Mutating a minibinder against a MaoC-like protein

A helical methionine offers its flexible, oily side chain beside an open strand edge on the target, a MaoC-like domain-containing protein from Pseudomonadota. All structures and binding outcomes here are computed, not measured.

Target: MTLALVPYPPQVELTCGPVTSLDLALFAAASGDHNLLHLDPAAAQAAGFDRPVVHGMLTMAYTARLCSSHFGAGSVRALQTRFTGVAKLGDTVKIEARLARMEGAQAVYELSARAQGGGELMAGTARIERRSAA

Starting binder, 91 residues: SQDLEAIDFTVEVSPDTAVVRIPLKKPPENLPSLVRQILEPLMAFLTDAELEVTDDGSKAVPKSDKGKKIKKVKARIDKEGTLVIRAELVD

Predicted structure:
């Protein structure tokens, strides 16, 4: 809009968690991913993890929450991501998007998700196109 | 899911269609189950739904009426081994 364009912010973030056993149980029910790696400490230990593993797609759901809360419903036009690590039960997850460039009407954000005190969980890009201001 | 760990995937959204592409290392044992596991977390991108916990348990509650809804889903494995999920969107 020529009169009042709201600039795309250079950086936005969302902190989610700490992830609880209830969060994992609710996500398992919603997604249908009932793998015991996510739910049962003994199964996680048998697979070589010290605690139940957070679903990779839960991190994607957190990314969606960041986008919708800052840019509104339907704002994402494209998403490209790679899961590069896993979070564990009890972790806090920080999702961050940094404005890389404008391409026409679309803002291109570089995405990252990291566990508190830990490694990278996800990296990628999102193309955002906000609806016109009223 | 372990099948989705360290996997690149893309989502492209147009006014009436969303397309998800996920390169797979091997054919899935249960394609409908894998499709569900991918689509449920992506609902917030596609339909503006989010999960809210209620007094008697958790339910998915739409955040807004302004989001799109999924009308129809088709899925296939292409010749390169990529899972392609196509969702038709409606207002």
């Amino acid at each position: 809009m020529t009169l009042a364009l709201v600039p795309y912010p250079p950086q936005v973030e969302l902190t989610c968690g700490p992830v609880t056993s209830l969060d994992l149980a609710l996500f398992a029910a919603a997604s249908g991913d009932h793998n015991l790696l996510h739910l049962d400490p003994a199964a996680a230990q048998a697979a070589g993890f010290d605690r139940p593993v957070v679903h990779g797609m839960l991190t994607m759901a957190y990314t969606a929450r960041l986008c919708s809360s800052h840019f509104g419903a339907g704002s994402v036009r494209a998403l490209q991501t790679r899961f590069t690590g896993v979070a564990k039960l009890g972790d806090t997850v920080k999702i961050e998007a940094r404005l890389a460039r404008m391409e026409g009407a679309q803002a291109v954000y570089e995405l990252s998700a990291r566990a508190q005190g830990g490694g990278e969980l996800m990296a990628g890009t999102a193309r955002i196109e906000r609806r016109s201001a009223a | 899911s372990q099948d989705l760990e360290a996997i690149d995937f893309t989502v492209e959204v147009s006014p009436d269609t969303a397309v998800v592409r996920i390169p797979l290392k091997k054919p899935p044992e249960n394609l409908p189950s894998l499709v569900r596991q991918i689509l449920e977390p992506l609902m917030a991108f596609l339909t503006d739904a989010e999960l809210e916990v209620t007094d008697d348990g958790s339910k998915a509650v739409p955040k807004s009426d302004k989001g799109k809804k999924i009308k129809k889903v088709k899925a296939r494995i292409d010749k390169e081994g990529t899972l392609v999920i196509r969702a038709e969107l409606v207002d």

The binder's first strand pairs with target residues R77 to F83, while its first helix covers the target's M57 and neighbouring side chains. Each design mutates the template, meaning the best binder so far.

Problem: Binder helix residue Q37 rests against target D33; loop residues D48 and S58 make no lasting contact. Suppose Q37F+D48H+S58F were introduced. What would happen to predicted binding?

Solution: It would probably weaken, so the template stays. No reliable complex emerges. Phenylalanine may be a poor neighbour for the charged aspartate, though the other mutations could contribute.

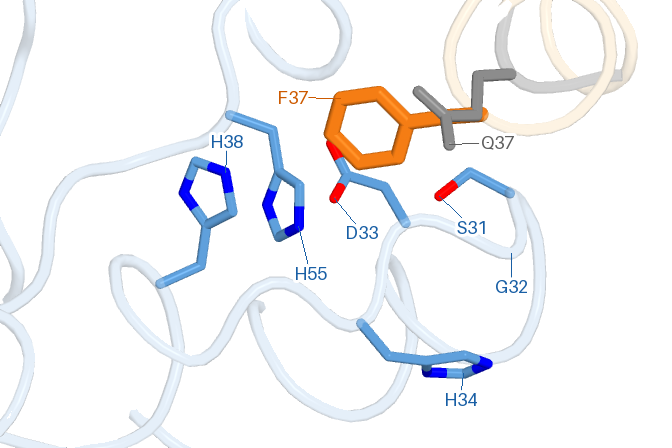
Q37F overlaid on the template's pose, with the old side chain gray, the new one orange, and target residues, including D33, blue. Throughout, dashed lines are the polar contacts of just the one model drawn; the text follows the consensus of the predictions, so the two can differ.

Problem: Binder D8 forms a salt bridge with target R82, A44 grazes target A64, and L51 has no steady partner. Is D8E+A44V+L51V predicted to bind more strongly?

Solution: No, it appears comparable and is set aside. The longer E8 trades the salt bridge for a hydrogen bond to target Q80, and V44 settles against target A64. Gains and losses may cancel.

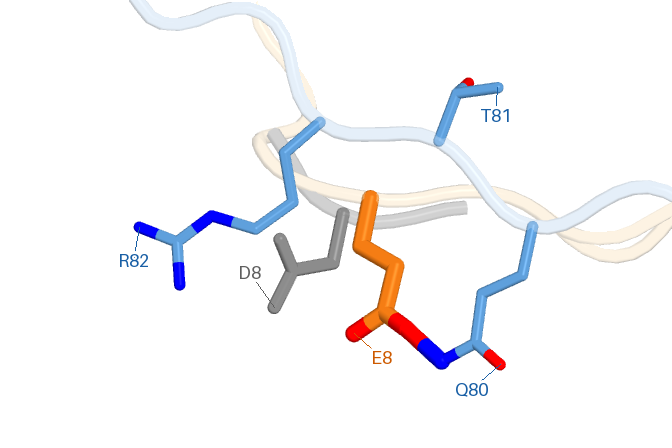
D8E beside target Q80, T81 and R82.

Problem: Binder helix residue F45 contacts target M60, T63, A64 and L79; A49 and V53 lack steady contacts. What's the verdict on F45L+A49G+V53F?

Solution: Favourable: predicted binding improves, and this becomes the template. L45 fits against target A64 and V76, while F53, on the third strand, reaches target L26 and A30. A better helix fit or the added hydrophobic contact could be responsible.

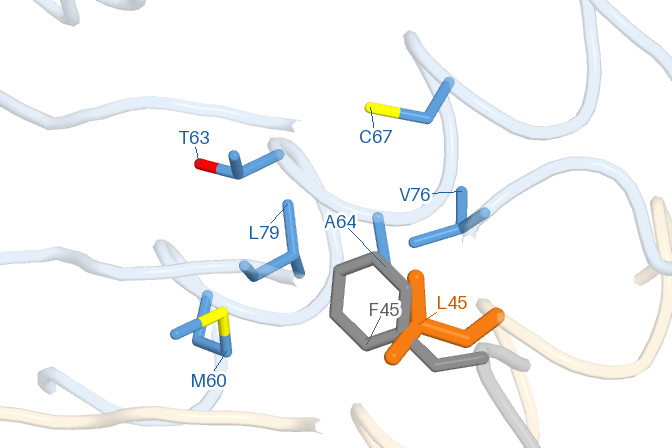
F45L among target M60, A64, V76 and L79.

Problem: Binder D8 pairs with target R82, V13 hydrogen-bonds to target R77 backbone to backbone, and S33 skims target S31 and G32. Would D8R+V13Q+S33A make the binder better?

Solution: Probably not; it looks far worse, and its placement is uncertain. Arginine may repel target R82, and glutamine may support the strand less well than valine.

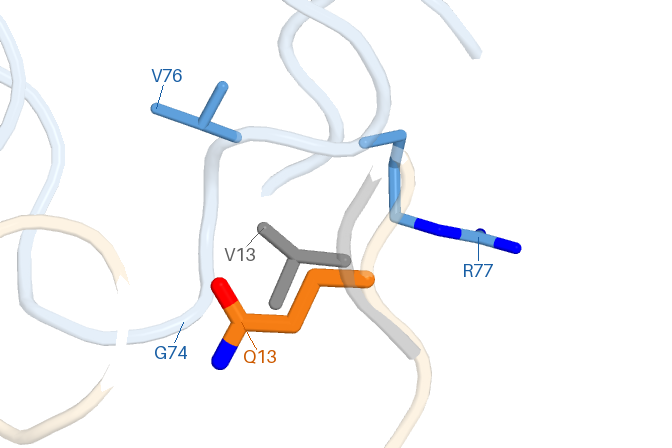
V13Q near target G74, V76 and R77.

Problem: Binder I7 shares a backbone hydrogen bond with target F83, while I38 and G57 brush target M57 and A29, respectively. Is I7V+I38M+G57E expected to gain or lose affinity?

Solution: It is expected to lose affinity. M38 leans on target M57 and E57 grazes target L26, but V7 loses the backbone bond and binder F9 loses one to target T81. Looser strand pairing may outweigh the added packing.

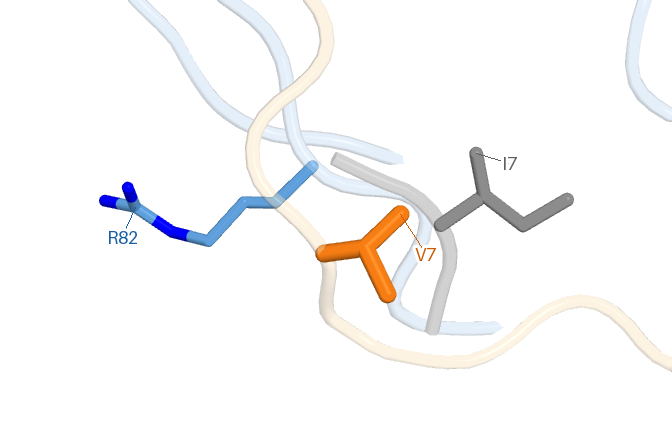
I7V beside target R82.

Problem: Binder D8 and V13 engage target R82 and R77, respectively, and G57 skims target A29. True or false: D8N+V13I+G57E would boost predicted affinity.

Solution: False; predicted affinity goes down. I13 keeps its backbone bond and adds contact with target V76, but neutral N8 loses the salt bridge and E57 finds no partner. Removing the negative charge near target R82 is a plausible cause, though G57E is also suspect.

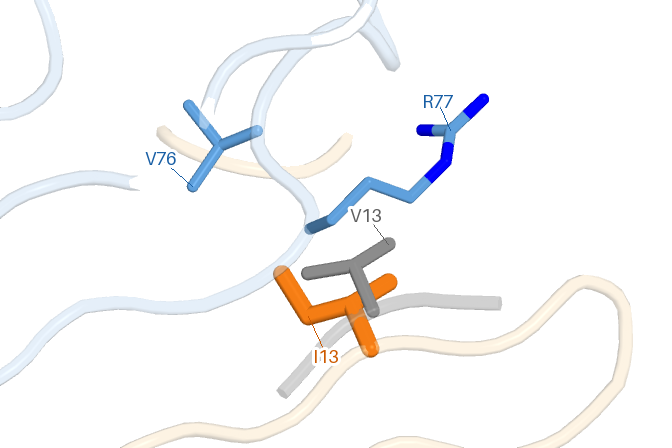
V13I beside target V76 and R77.

Problem: Binder A6, on the first strand, hydrogen-bonds to the backbone of target F83. Suppose A6G were introduced. What would happen to predicted binding?

Solution: It would likely improve, making this the template. G6 keeps that bond and adds one to target R82, while binder L4 gains contact with target M57 and F83, and E5 with target T84. Removing the methyl group may let this segment settle closer.

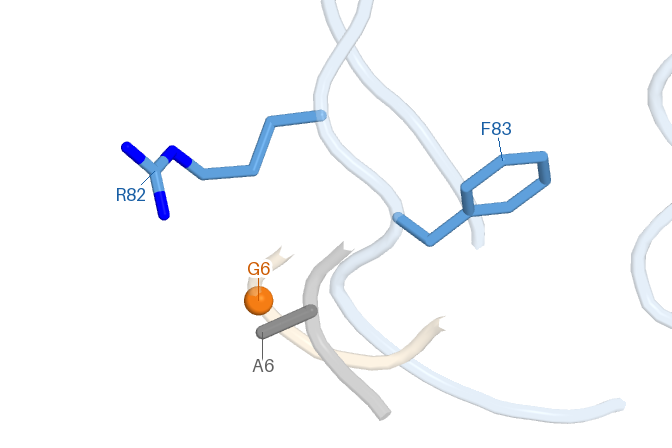
A6G beside target R82 and F83.

Problem: Binder I7 holds target F83 through its backbone. Is the I7V variant predicted to bind more strongly?

Solution: No, it appears comparable, so isoleucine stays. Valine, also branched and suited to strands, preserves the bond. This suggests that I7V's earlier companions caused that design's loss, although the template has since changed.

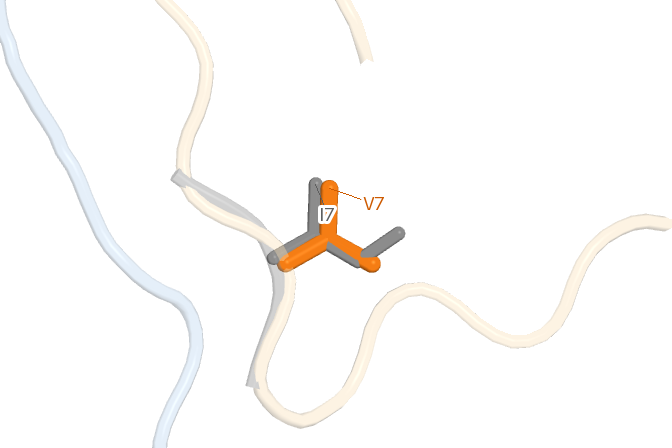
I7V, with no target residue near enough to draw.

Problem: Binder L45 sits against target A64 and V76; loop residue K68 has no stable contact. What's the verdict on L45F+K68M?

Solution: Unfavourable, with weaker predicted binding. F45 keeps target A64 but loses V76, and M68 gains nothing. The rigid ring probably fits less well than leucine, though K68M may contribute.

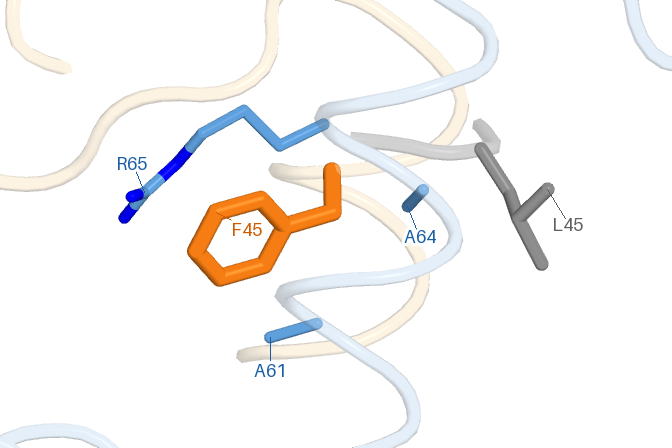
L45F near target A61, A64 and R65, with the template overlaid on the new pose.

Problem: Binder G6 hydrogen-bonds to target R82 and F83, and Q37 contacts target S31, G32 and D33. Would G6Y+Q37L make the binder better?

Solution: Probably not; it looks much worse. Y6 lies against target F83 and T84, and L37 against target F27, S31 and M57, but both lose their hydrogen bonds. Binder L4 and E5 also lose contacts, suggesting that bulky tyrosine displaces that segment.

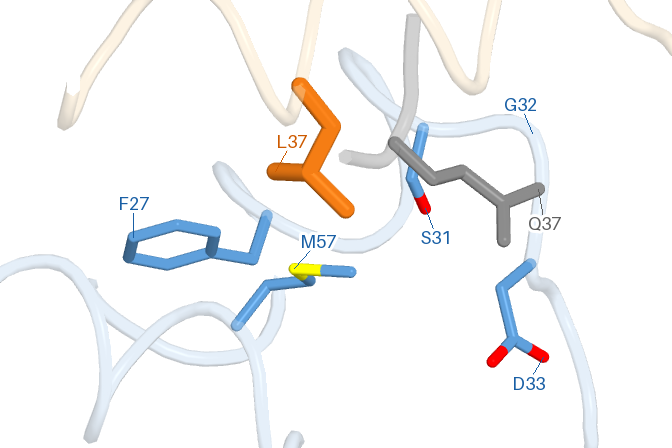
Q37L among target F27, S31, D33 and M57.

Problem: Binder L4 touches target M57 and F83, and L45 touches target A64 and V76. Is L4A+L45V expected to gain or lose affinity?

Solution: A loss is expected. V45 keeps both partners, but binder A4 and I38 lose target M57. The shorter side chains probably bury less hydrophobic surface.

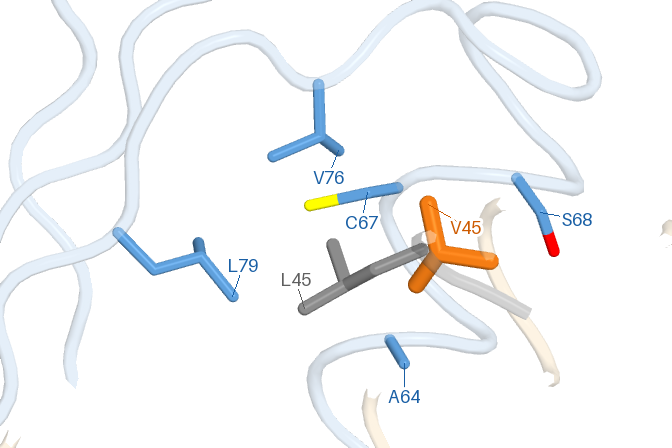
L45V among target A64, V76 and L79.

Problem: Binder V11 pairs with target L79, while helix residues I38 and L42 cover target M57 and M60. True or false: V11E+I38L+L42I would boost predicted affinity.

Solution: False; predicted affinity falls sharply, with no dependable bound structure. Placing charged glutamate against a hydrophobic leucine seems the likeliest cause, although altered branching in the helix could also hurt.

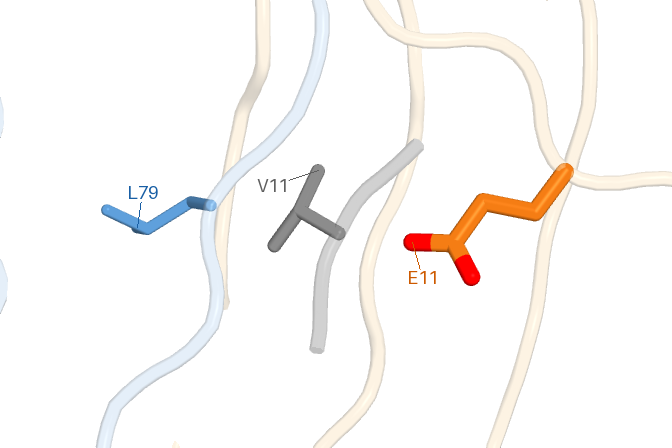
V11E near target L79, overlaid on the template's pose.

Problem: Binder L4 and F9 both contact target M57 and F83, F9 also reaches target M60, and E5 touches target T84. Suppose L4F+E5I+F9G were introduced. What would happen to predicted binding?

Solution: It would probably weaken greatly, and the binder can no longer be placed reliably. Glycine removes the ring spanning the hydrophobic centre and may also loosen the strand, masking any effect of the other mutations.

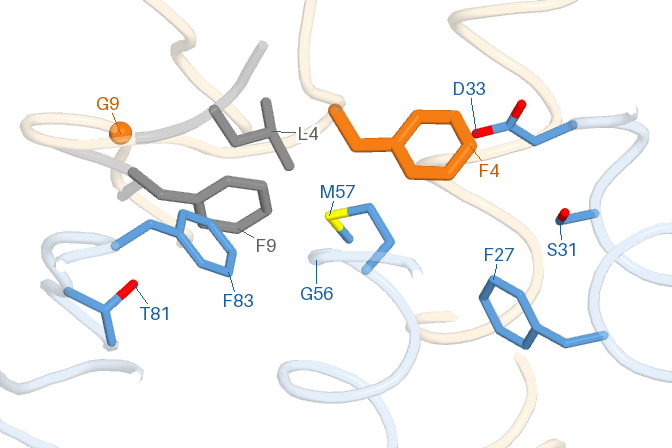
F9G and L4F near target F27, M57 and F83, overlaid on the template's pose.

Problem: Binder E5 touches target T84, helix residue P41 meets target F27, M57 and A61, and K68 lacks a partner. Is E5Y+P41L+K68E predicted to bind more strongly?

Solution: No, it appears comparable, and the template stands. Y5 shifts to target F83 and L41 to target M57 and M60. Binder S33 gains hydrogen bonds while F9 loses target M57, so the rearrangement may be an even trade.

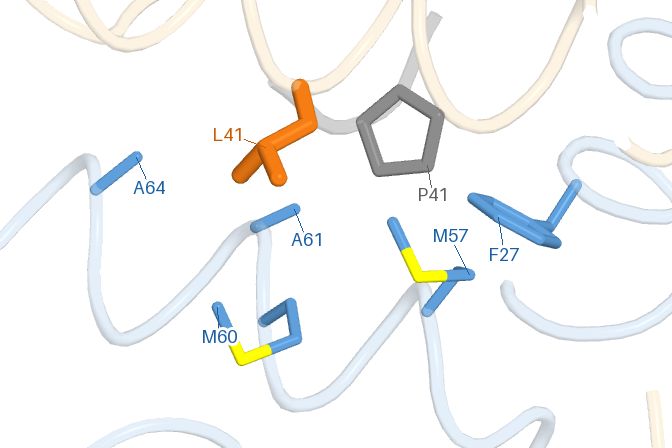
P41L among target F27, M57, M60 and A61.

Problem: Binder S1, at the chain's tip, brushes target D33 and N35; K68 makes no lasting contact. What's the verdict on S1K+K68W?

Solution: Unfavourable, with much weaker predicted binding. K1 grazes target N35, W68 touches and hydrogen-bonds to target G74, and binder F9 loses target F83. These changes do not readily explain so large a drop.

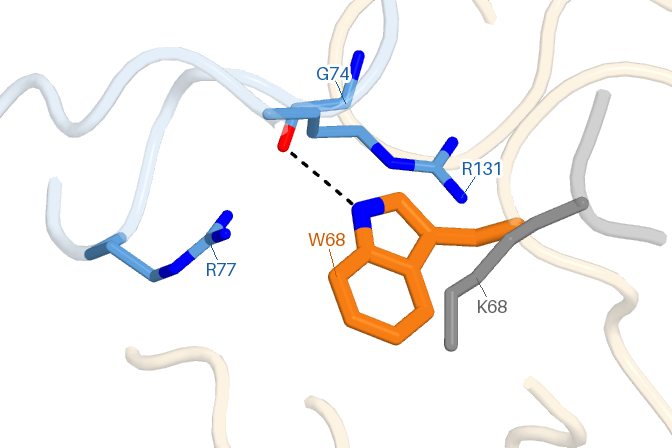
K68W near target G74, R77 and R131.

Problem: Binder loop residue L4 contacts target M57 and F83, and helix residue E40 lies against target A30 and S31. Would L4F+E40I make the binder better?

Solution: Probably, yes; it looks far better and becomes the template. F4 keeps both partners, I40 adds target F27, and binder F9 and S33 gain hydrogen bonds. A broader ring and an uncharged helix side chain plausibly suit this oily surface, but their contributions cannot be separated.

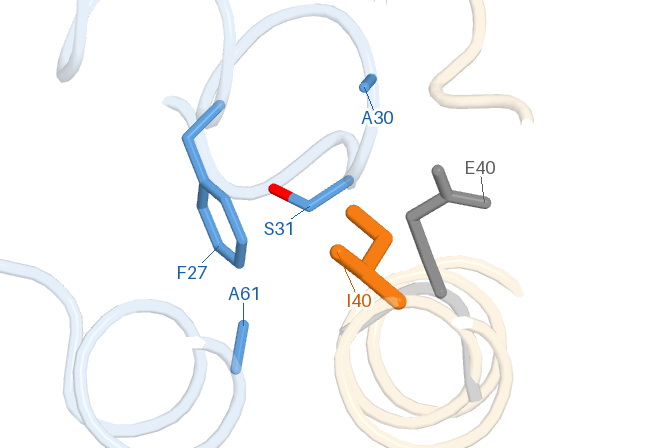
E40I among target F27, A30, S31 and A61.

Problem: Binder D8 still forms its salt bridge with target R82. Is D8E alone expected to gain or lose affinity?

Solution: Likely neither; predicted affinity holds, and aspartate stays. E8 again turns to hydrogen-bond with target Q80, suggesting that another polar contact can replace the salt bridge.

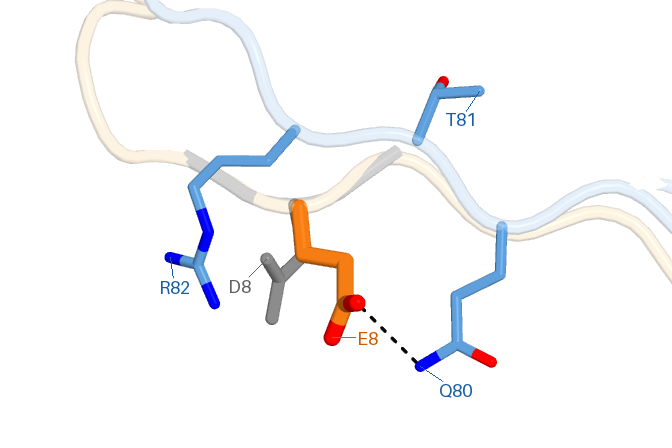
D8E alongside target Q80, T81 and R82.

Problem: Binder F4 contacts target M57 and F83, T10 touches target Q80, and I40 meets target F27, A30 and S31. True or false: F4V+T10I+I40Y would boost predicted affinity.

Solution: False; predicted affinity stays level, and the template is kept. V4 loses target M57 and I10 only skims the target strand, while Y40 spreads over target F27, L58 and A61. Tyrosine's reach may offset those losses.

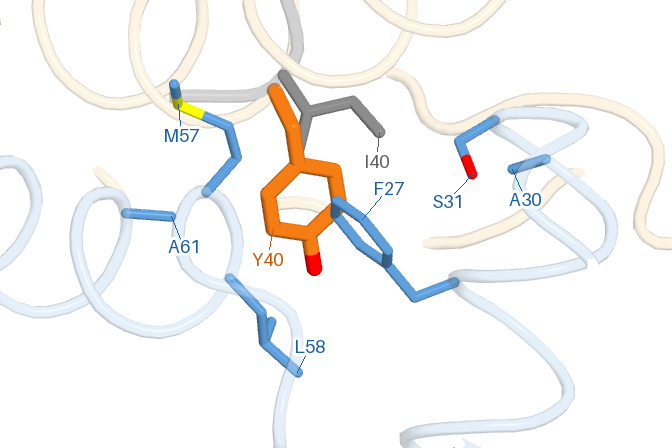
I40Y among target F27, A30, L58 and A61.

The best design overall carries L4F+A6G+E40I+F45L+A49G+V53F. It is predicted to bind far better than the start, with a confidently modelled interface.

Final binder: SQDFEGIDFTVEVSPDTAVVRIPLKKPPENLPSLVRQILIPLMALLTDGELEFTDDGSKAVPKSDKGKKIKKVKARIDKEGTLVIRAELVD

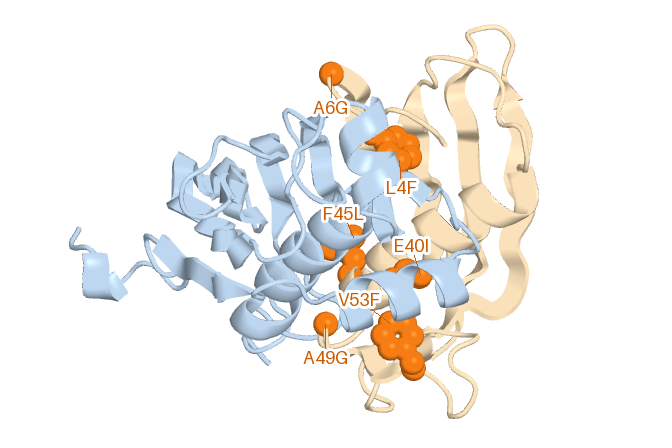
The final complex, with the target pale blue, the binder pale orange, and side chains that differ from the start as orange spheres.

The predictions favour a binder strand paired with target R77 to F83, carrying glycine at position 6, an acidic residue at 8, phenylalanine at 9 and valines at 11 and 13. Around target M57, they favour hydrophobic cover from binder F4, F9 and I38. The best design also places isoleucine at 40 against target F27, leucine at 45 against target A64 and V76, and phenylalanine at 53 near target L26 and A30.

The warnings come from combined mutations and so are less certain. They argue against bulk at binder position 6, losing the acid at 8, removing the ring at 9, adding charge at 11, replacing polar Q37 with a hydrophobic residue, and going larger or smaller than leucine at 45.